# A nanobody against ribose-5-phosphate isomerase A

The target is ribose-5-phosphate isomerase A from Sphingomonadaceae.

Target sequence: MVECLHDPGTIAALKRAAADAAIARVEDGMLVGLGTGTTVSFLIAGLGRRVTAGLRIEIVATSHATVRQAAAAGLPIRPFNSLASVDLAIDGADELDVQLRAIKGHGGAMLREKIVAAAAAHMVAIIDASKEVVTLGRGVLPVETLPFAATFVAHRVEALGASVSMRMAGNVPYRTDQNNIVLDCGFGALADPEGLASALSAIPGVLGHGLFLDEIDAAFVGRRDGVAHLIRAAQGVIL

Starting nanobody, numbered sequentially rather than by an antibody scheme: EVQLVESGGGVVQPGGSLRLSCVASRISFDDYYMAWYRQTPGNQRDWLATILEDGSGLYADSVKGRFTVSRDNAKNTVYLQMNSLRPEDTALYYCRDLSDNYWGQGTLVTVSS

The two are predicted to dock like this:
Amino acid sequence: MVECLHDPGTIAALKRAAADAAIARVEDGMLVGLGTGTTVSFLIAGLGRRVTAGLRIEIVATSHATVRQAAAAGLPIRPFNSLASVDLAIDGADELDVQLRAIKGHGGAMLREKIVAAAAAHMVAIIDASKEVVTLGRGVLPVETLPFAATFVAHRVEALGASVSMRMAGNVPYRTDQNNIVLDCGFGALADPEGLASALSAIPGVLGHGLFLDEIDAAFVGRRDGVAHLIRAAQGVIL
Amino acid sequence: EVQLVESGGGVVQPGGSLRLSCVASRISFDDYYMAWYRQTPGNQRDWLATILEDGSGLYADSVKGRFTVSRDNAKNTVYLQMNSLRPEDTALYYCRDLSDNYWGQGTLVTVSS
């Protein structure tokens, strides 16, 4: 008989541990914004089990993929379009620094994710340790743009110092749930993320970008030695 | 207080079509996701499709391309058009307002020759 081995150091185990820590913060009566991605999939499954066991919550989804997963898990879902706020938002990130600034958008849902994060009384990131960075910009920075403006925005972003590629789904351009284009922008290490975010937002046709500089209030980080709980203080992060 | 009434089930041959209806009282579909599920005896209810607030549909892989969800807001009615039906589609079909846990009694679909 082959023994079933659980390795708590695997990336999947670290994602589950971060998600489980966030699940423990969800209380009866909350309206919870749920992000998109593989770490959020563990969160959705876990919340589904808690709702089956009697937890009373509603969720707001950040993508069609999250609606599908949450519906399959039996979670009550409200559309965001008639809401001004949520109690708690929980989402993953592609990069997170020590100041709880993040890059998001590899899943293609960054526009709705930022909207829900901004509407949340409390925004919590869930990541595994592989997403921790000293300096943002290890990977690409996604930019969501109207299709009308895609070439114009690409040239303007190149002038800011990036290599720019249009995100593809096979042989056709990738389209977000809002039917927009995503540009994957390689800036390298970001010396001034706040200045870059301002410059991106000023380009006509940019609907959103992957820099989450002020939205994240706390994070659960799945590390080999346990889950770290990082909290943004008024002037920085305190452990 | 919200009542969901499914109808349109019946017996159909393989390859056939049916259109299910779900009439809701006391809600506006503009503010809610409506969904279809199905259940066979001894199993949990399986999600099939959701109609979003903008009228677009999301589908489970098992029914994508064969089933279409739509709505008529003037009638407070959601539809499930089922084409190319197979014997494994035999089940009780339910609609649900995804914002709560209310379920109707369902409508039976039997696919057999």

Every structure and outcome here is a computer prediction, and nothing has been measured.

## CDR1 and CDR3

Q: If the binder adopts Y33M, is the change worth keeping for predicted binding?

A: No, predicted binding declines sharply. In CDR1, Y33 rests against the target's V67, I77 and P79, and with methionine the binder cannot be placed reliably. A broad, rigid ring probably covers this hydrophobic patch better than a flexible chain. The starting design remains the incumbent, the best design so far.

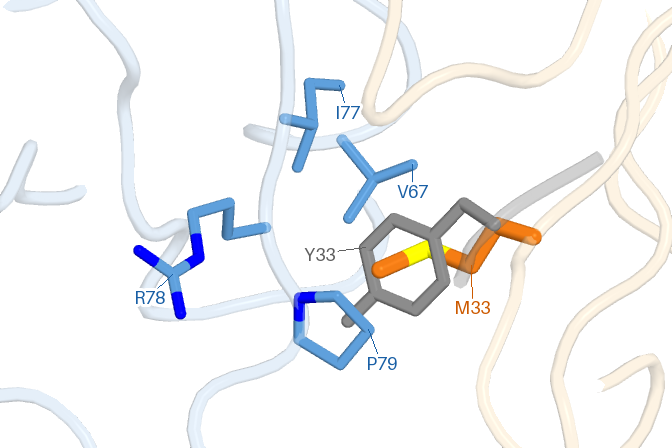
Y33M beside target V67, I77, R78 and P79, with the old side chain gray, the new one orange and target residues blue. Throughout, dashed lines are the polar contacts of just the one model drawn; the discussion ignores those that don't recur across predictions.

Q: We need predicted binding at least as good as the incumbent's. Does S99Y clear that bar?

A: No, the prediction falls far short, and the change is dropped. The CDR3 serine only grazes target E58, P76, I77 and R78, yet tyrosine leaves no dependable model of the complex. A residue that makes little contact may still have little room to grow.

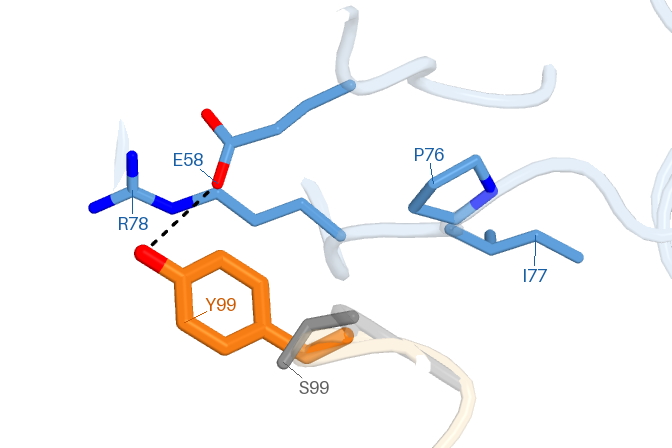
S99Y beside target E58, P76, I77 and R78.

## CDR2 and the target helix

Q: True or false: the Y59F variant and the incumbent are expected to bind about equally?

A: False; the variant is predicted to bind worse and is set aside. Either ring only brushes target R68. The change removes just a hydroxyl, which hints that polarity is useful here, but the contacts do not explain the loss.

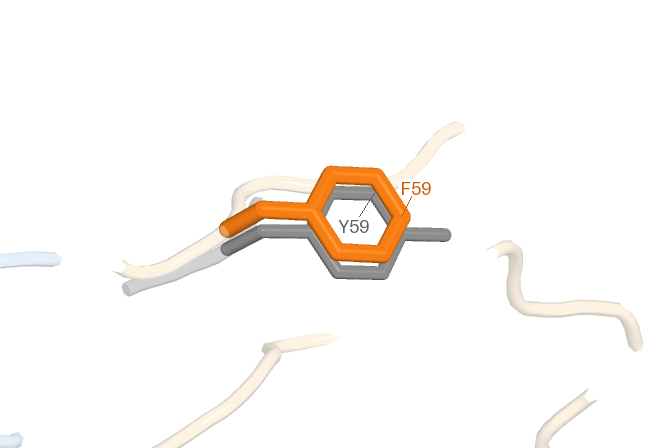
Y59F, with no target residue near enough to draw.

Q: Say we engineer Y59E into the binder. Is the prediction a gain, a loss or no real change?

A: A gain, and this variant becomes the incumbent. Where tyrosine only brushes target R68, E59 hydrogen-bonds to it through its own backbone. The negative side chain may suit the arginine's surroundings, although no salt bridge appears. Binder L58 also settles against R68, and binder S99 gains a hydrogen bond to the backbone of target I77. One possible cost is that binder D100 now lies near target E58, another negative charge.

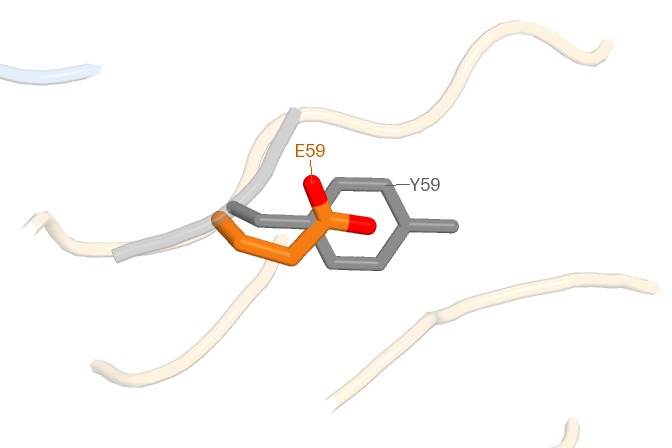
Y59E, with no target residue within drawing range.

Q: Would adding S56T be worthwhile for modelled binding?

A: Yes, modelled binding improves, and S56T is carried forward with Y59E. Serine and threonine both make only glancing contact with target H64, while binder L52 loses its close fit against that histidine. Threonine's branched side chain might steady the loop, but the contacts offer no clear cause.

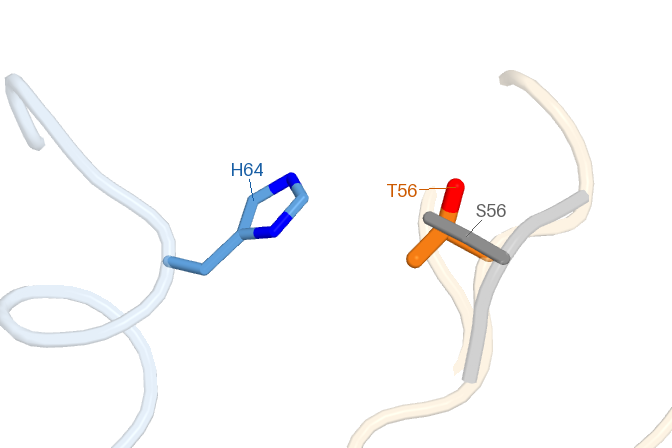
S56T beside target H64.

Q: Does the L52E variant at least match the incumbent's predicted binding?

A: No, it is predicted to fall well short, so leucine stays. L52 now only skims target H64 and V67. Glutamate makes a hydrogen bond to H64, and binder T56 closes against the same residue. Perhaps these contacts cannot repay the cost of stripping water from a charge beside a hydrophobic patch.

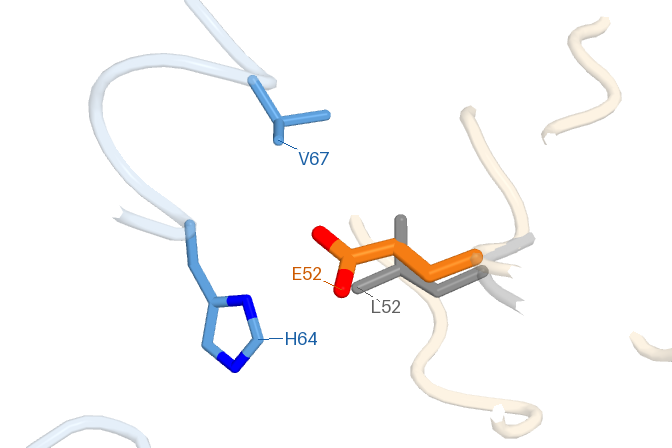
L52E beside target H64 and V67.

## CDR1, CDR3 and the target loop

Q: Claim: Y32H leaves predicted binding about where it is. True or false?

A: False; the variant is predicted to bind better, making Y32H+S56T+Y59E the incumbent. Both side chains scarcely reach target P79, and the new contacts arise elsewhere. Binder D31 hydrogen-bonds to target N81, while target R78 gains a hydrogen bond with the backbone of binder S99 and a salt bridge with binder D100. The smaller ring may let both binder loops settle more favorably.

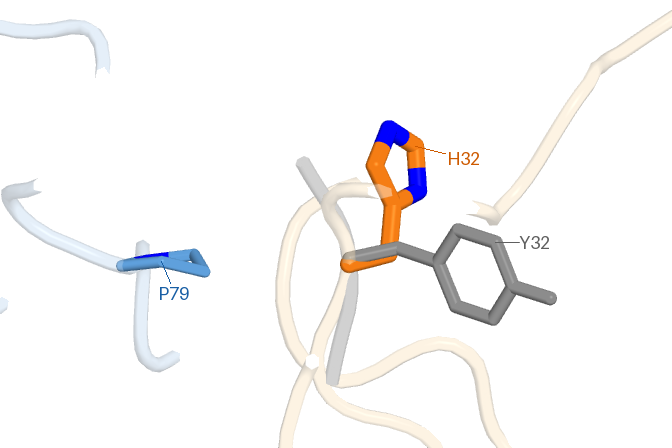
Y32H beside target P79.

Q: Suppose we put S99Y into this incumbent. Gain, loss or no real change in computed binding?

A: A computed loss, so serine stays. S99 hydrogen-bonds to the backbone of target I77 and, through its own backbone, to target R78. Tyrosine instead leans on R78 and P79. The binder also loses D31's bond to target N81, D100's salt bridge to R78 and N101's contact with target P76. The ring seems to gain surface contact at the expense of a polar network.

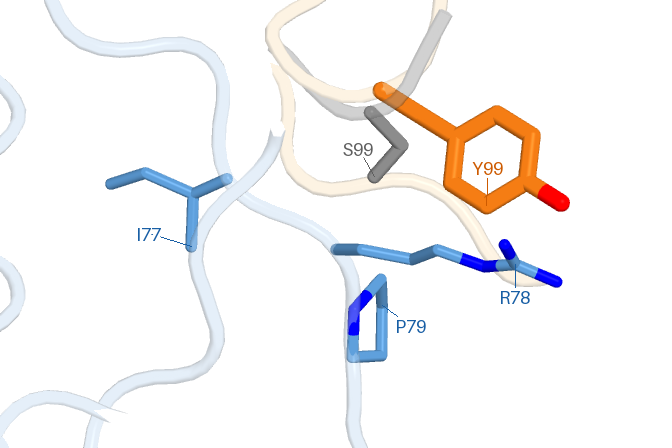
S99Y beside target I77, R78 and P79.

Q: If we adopt S99E, do the predictions make it worth keeping?

A: No, predicted binding declines steeply. Glutamate lies against target R78 and forms a salt bridge with it, but S99's hydrogen bonds disappear, as do the same contacts of binder D31, D100 and N101. One salt bridge has merely replaced another. Together with the tyrosine trials, this suggests that small size matters more here than complementary charge.

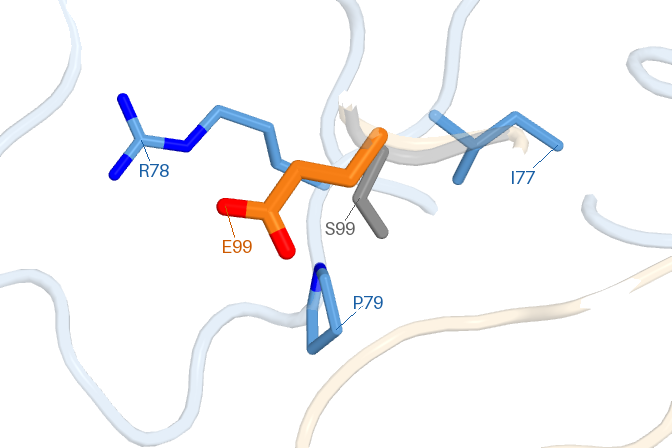
S99E beside target I77, R78 and P79.

Q: The incumbent sets the bar for predicted binding. Does L98Y clear it?

A: No, the prediction misses by a wide margin, and leucine is retained. Binder L98 and target I77 share a hydrogen bond between their backbones, which tyrosine trades for simple packing. Hydrogen bonds also vanish from binder D31 to target N81, and from binder R96 and S99 to the target backbone at G74 and I77. The bulkier side chain may push CDR3 out of alignment.

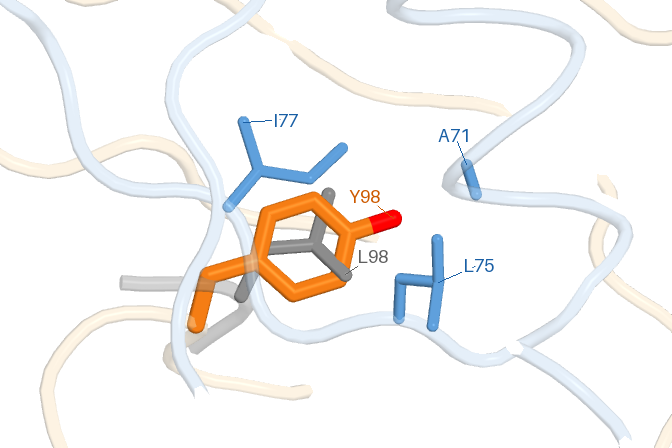
L98Y beside target A71, L75 and I77.

## CDR2 around target V67

Q: True or false: the L58G variant binds about as well as the incumbent in the predictions?

A: False; it is predicted to bind far worse and is discarded. Binder L58 lies across H64, V67 and R68 on the target helix, whereas glycine yields no trustworthy bound arrangement. Losing that hydrophobic cover and loosening the backbone could both contribute.

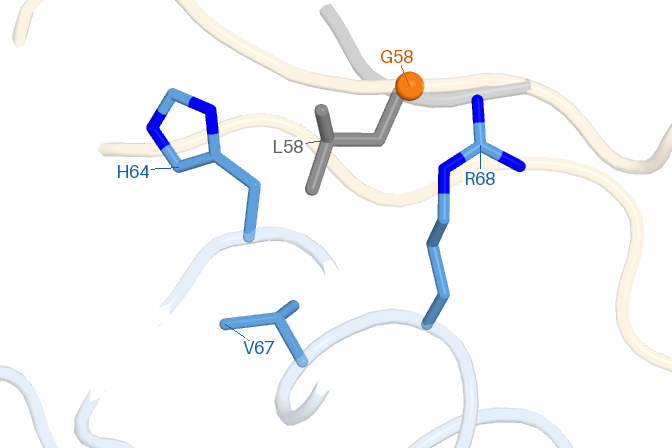
L58G, overlaid on the earlier design's pose, beside target H64, V67 and R68.

Q: Say we build in L58F. Should we expect a gain, a loss or much the same binding?

A: A large predicted loss, so the incumbent stands. Phenylalanine meets the same helix residues as leucine, and binder D61 gains a salt bridge to target R68. Across the interface, however, binder D31 lets go of target N81, and binder S99 and D100 lose their bonds to target R78. The ring may tilt the binder, while leucine appears to fill the space without crowding it.

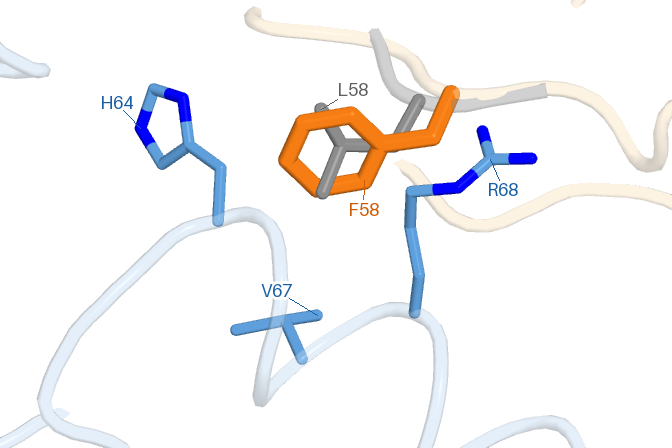
L58F beside target H64, V67 and R68.

Q: Judging by predicted binding, is T50M a change to keep?

A: No, predicted binding drops greatly. Binder T50 sits against target V67, and methionine extends to A71 as well, while binder L52 and T56 close against target H64. But hydrogen bonds from binder D31, E59 and R96 to target N81, R68 and G74, respectively, are lost. The longer chain may act as a wedge.

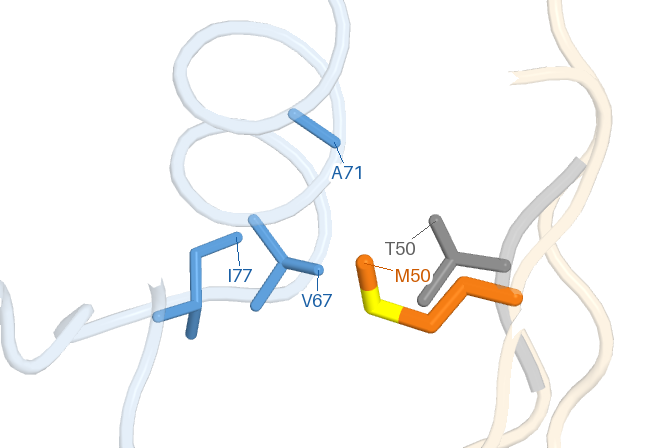
T50M beside target V67, A71 and I77.

## CDR3 around target I77

Q: We want modelled binding no weaker than the incumbent's. Does L98F qualify?

A: No, modelled binding falls short, and leucine stays. Phenylalanine presses against target A71 and I77 but gives up L98's backbone bond to I77. Binder S99 loses its bonds to target I77 and R78, and binder D31 its bond to target N81. The setback is smaller than with tyrosine, but both rings disturb the backbone pairing, so bulk is a likely shared cause.

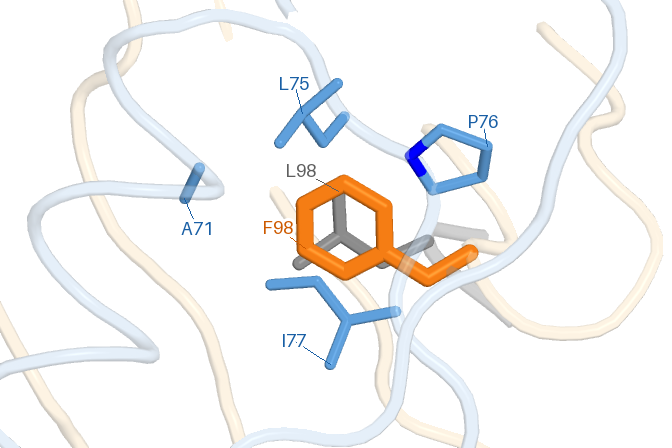
L98F beside target A71, L75, P76 and I77.

## The whole interface

The best design overall is Y32H+S56T+Y59E. It is predicted to bind far better than the starting nanobody, and its interface is modelled with confidence.

Final sequence: EVQLVESGGGVVQPGGSLRLSCVASRISFDDHYMAWYRQTPGNQRDWLATILEDGTGLEADSVKGRFTVSRDNAKNTVYLQMNSLRPEDTALYYCRDLSDNYWGQGTLVTVSS

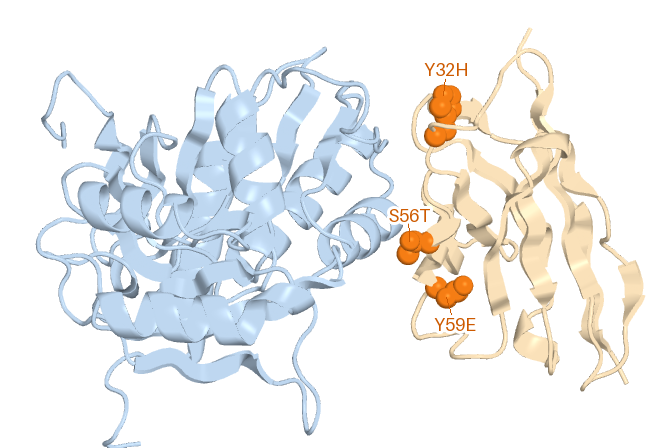
The final complex, with the target pale blue, the binder pale orange and the side chains of Y32H+S56T+Y59E as orange spheres.

The predictions favor a binder that covers the target's helix and neighboring loop with closely fitting side chains. The binder's aromatic Y33 spans target V67, I77 and P79, its compact T50 meets V67, and its medium-sized, hydrophobic L58 covers H64, V67 and R68. In the framework, which these trials leave untested, W47 rests on target R68, A71 and A72, and Y37 hydrogen-bonds to the backbone of A71.

They also favor an intact polar network along the target loop. Leucine at binder position 98 and a small serine at 99 preserve the bonds to target I77 and R78. Around them, binder R96 reaches target G74, N101 meets P76, D100 pairs with R78, and D31 bonds to N81 and S82. The predicted gains come from the binder's margins: histidine at 32, threonine at 56 and glutamate at 59.

The changes to avoid in the binder, on these predictions, are methionine at 33 or 50, glutamate at 52, glycine or phenylalanine at 58, phenylalanine at 59, aromatic rings at 98 and large side chains at 99. A new local contact is a poor trade when it costs hydrogen bonds along the target loop.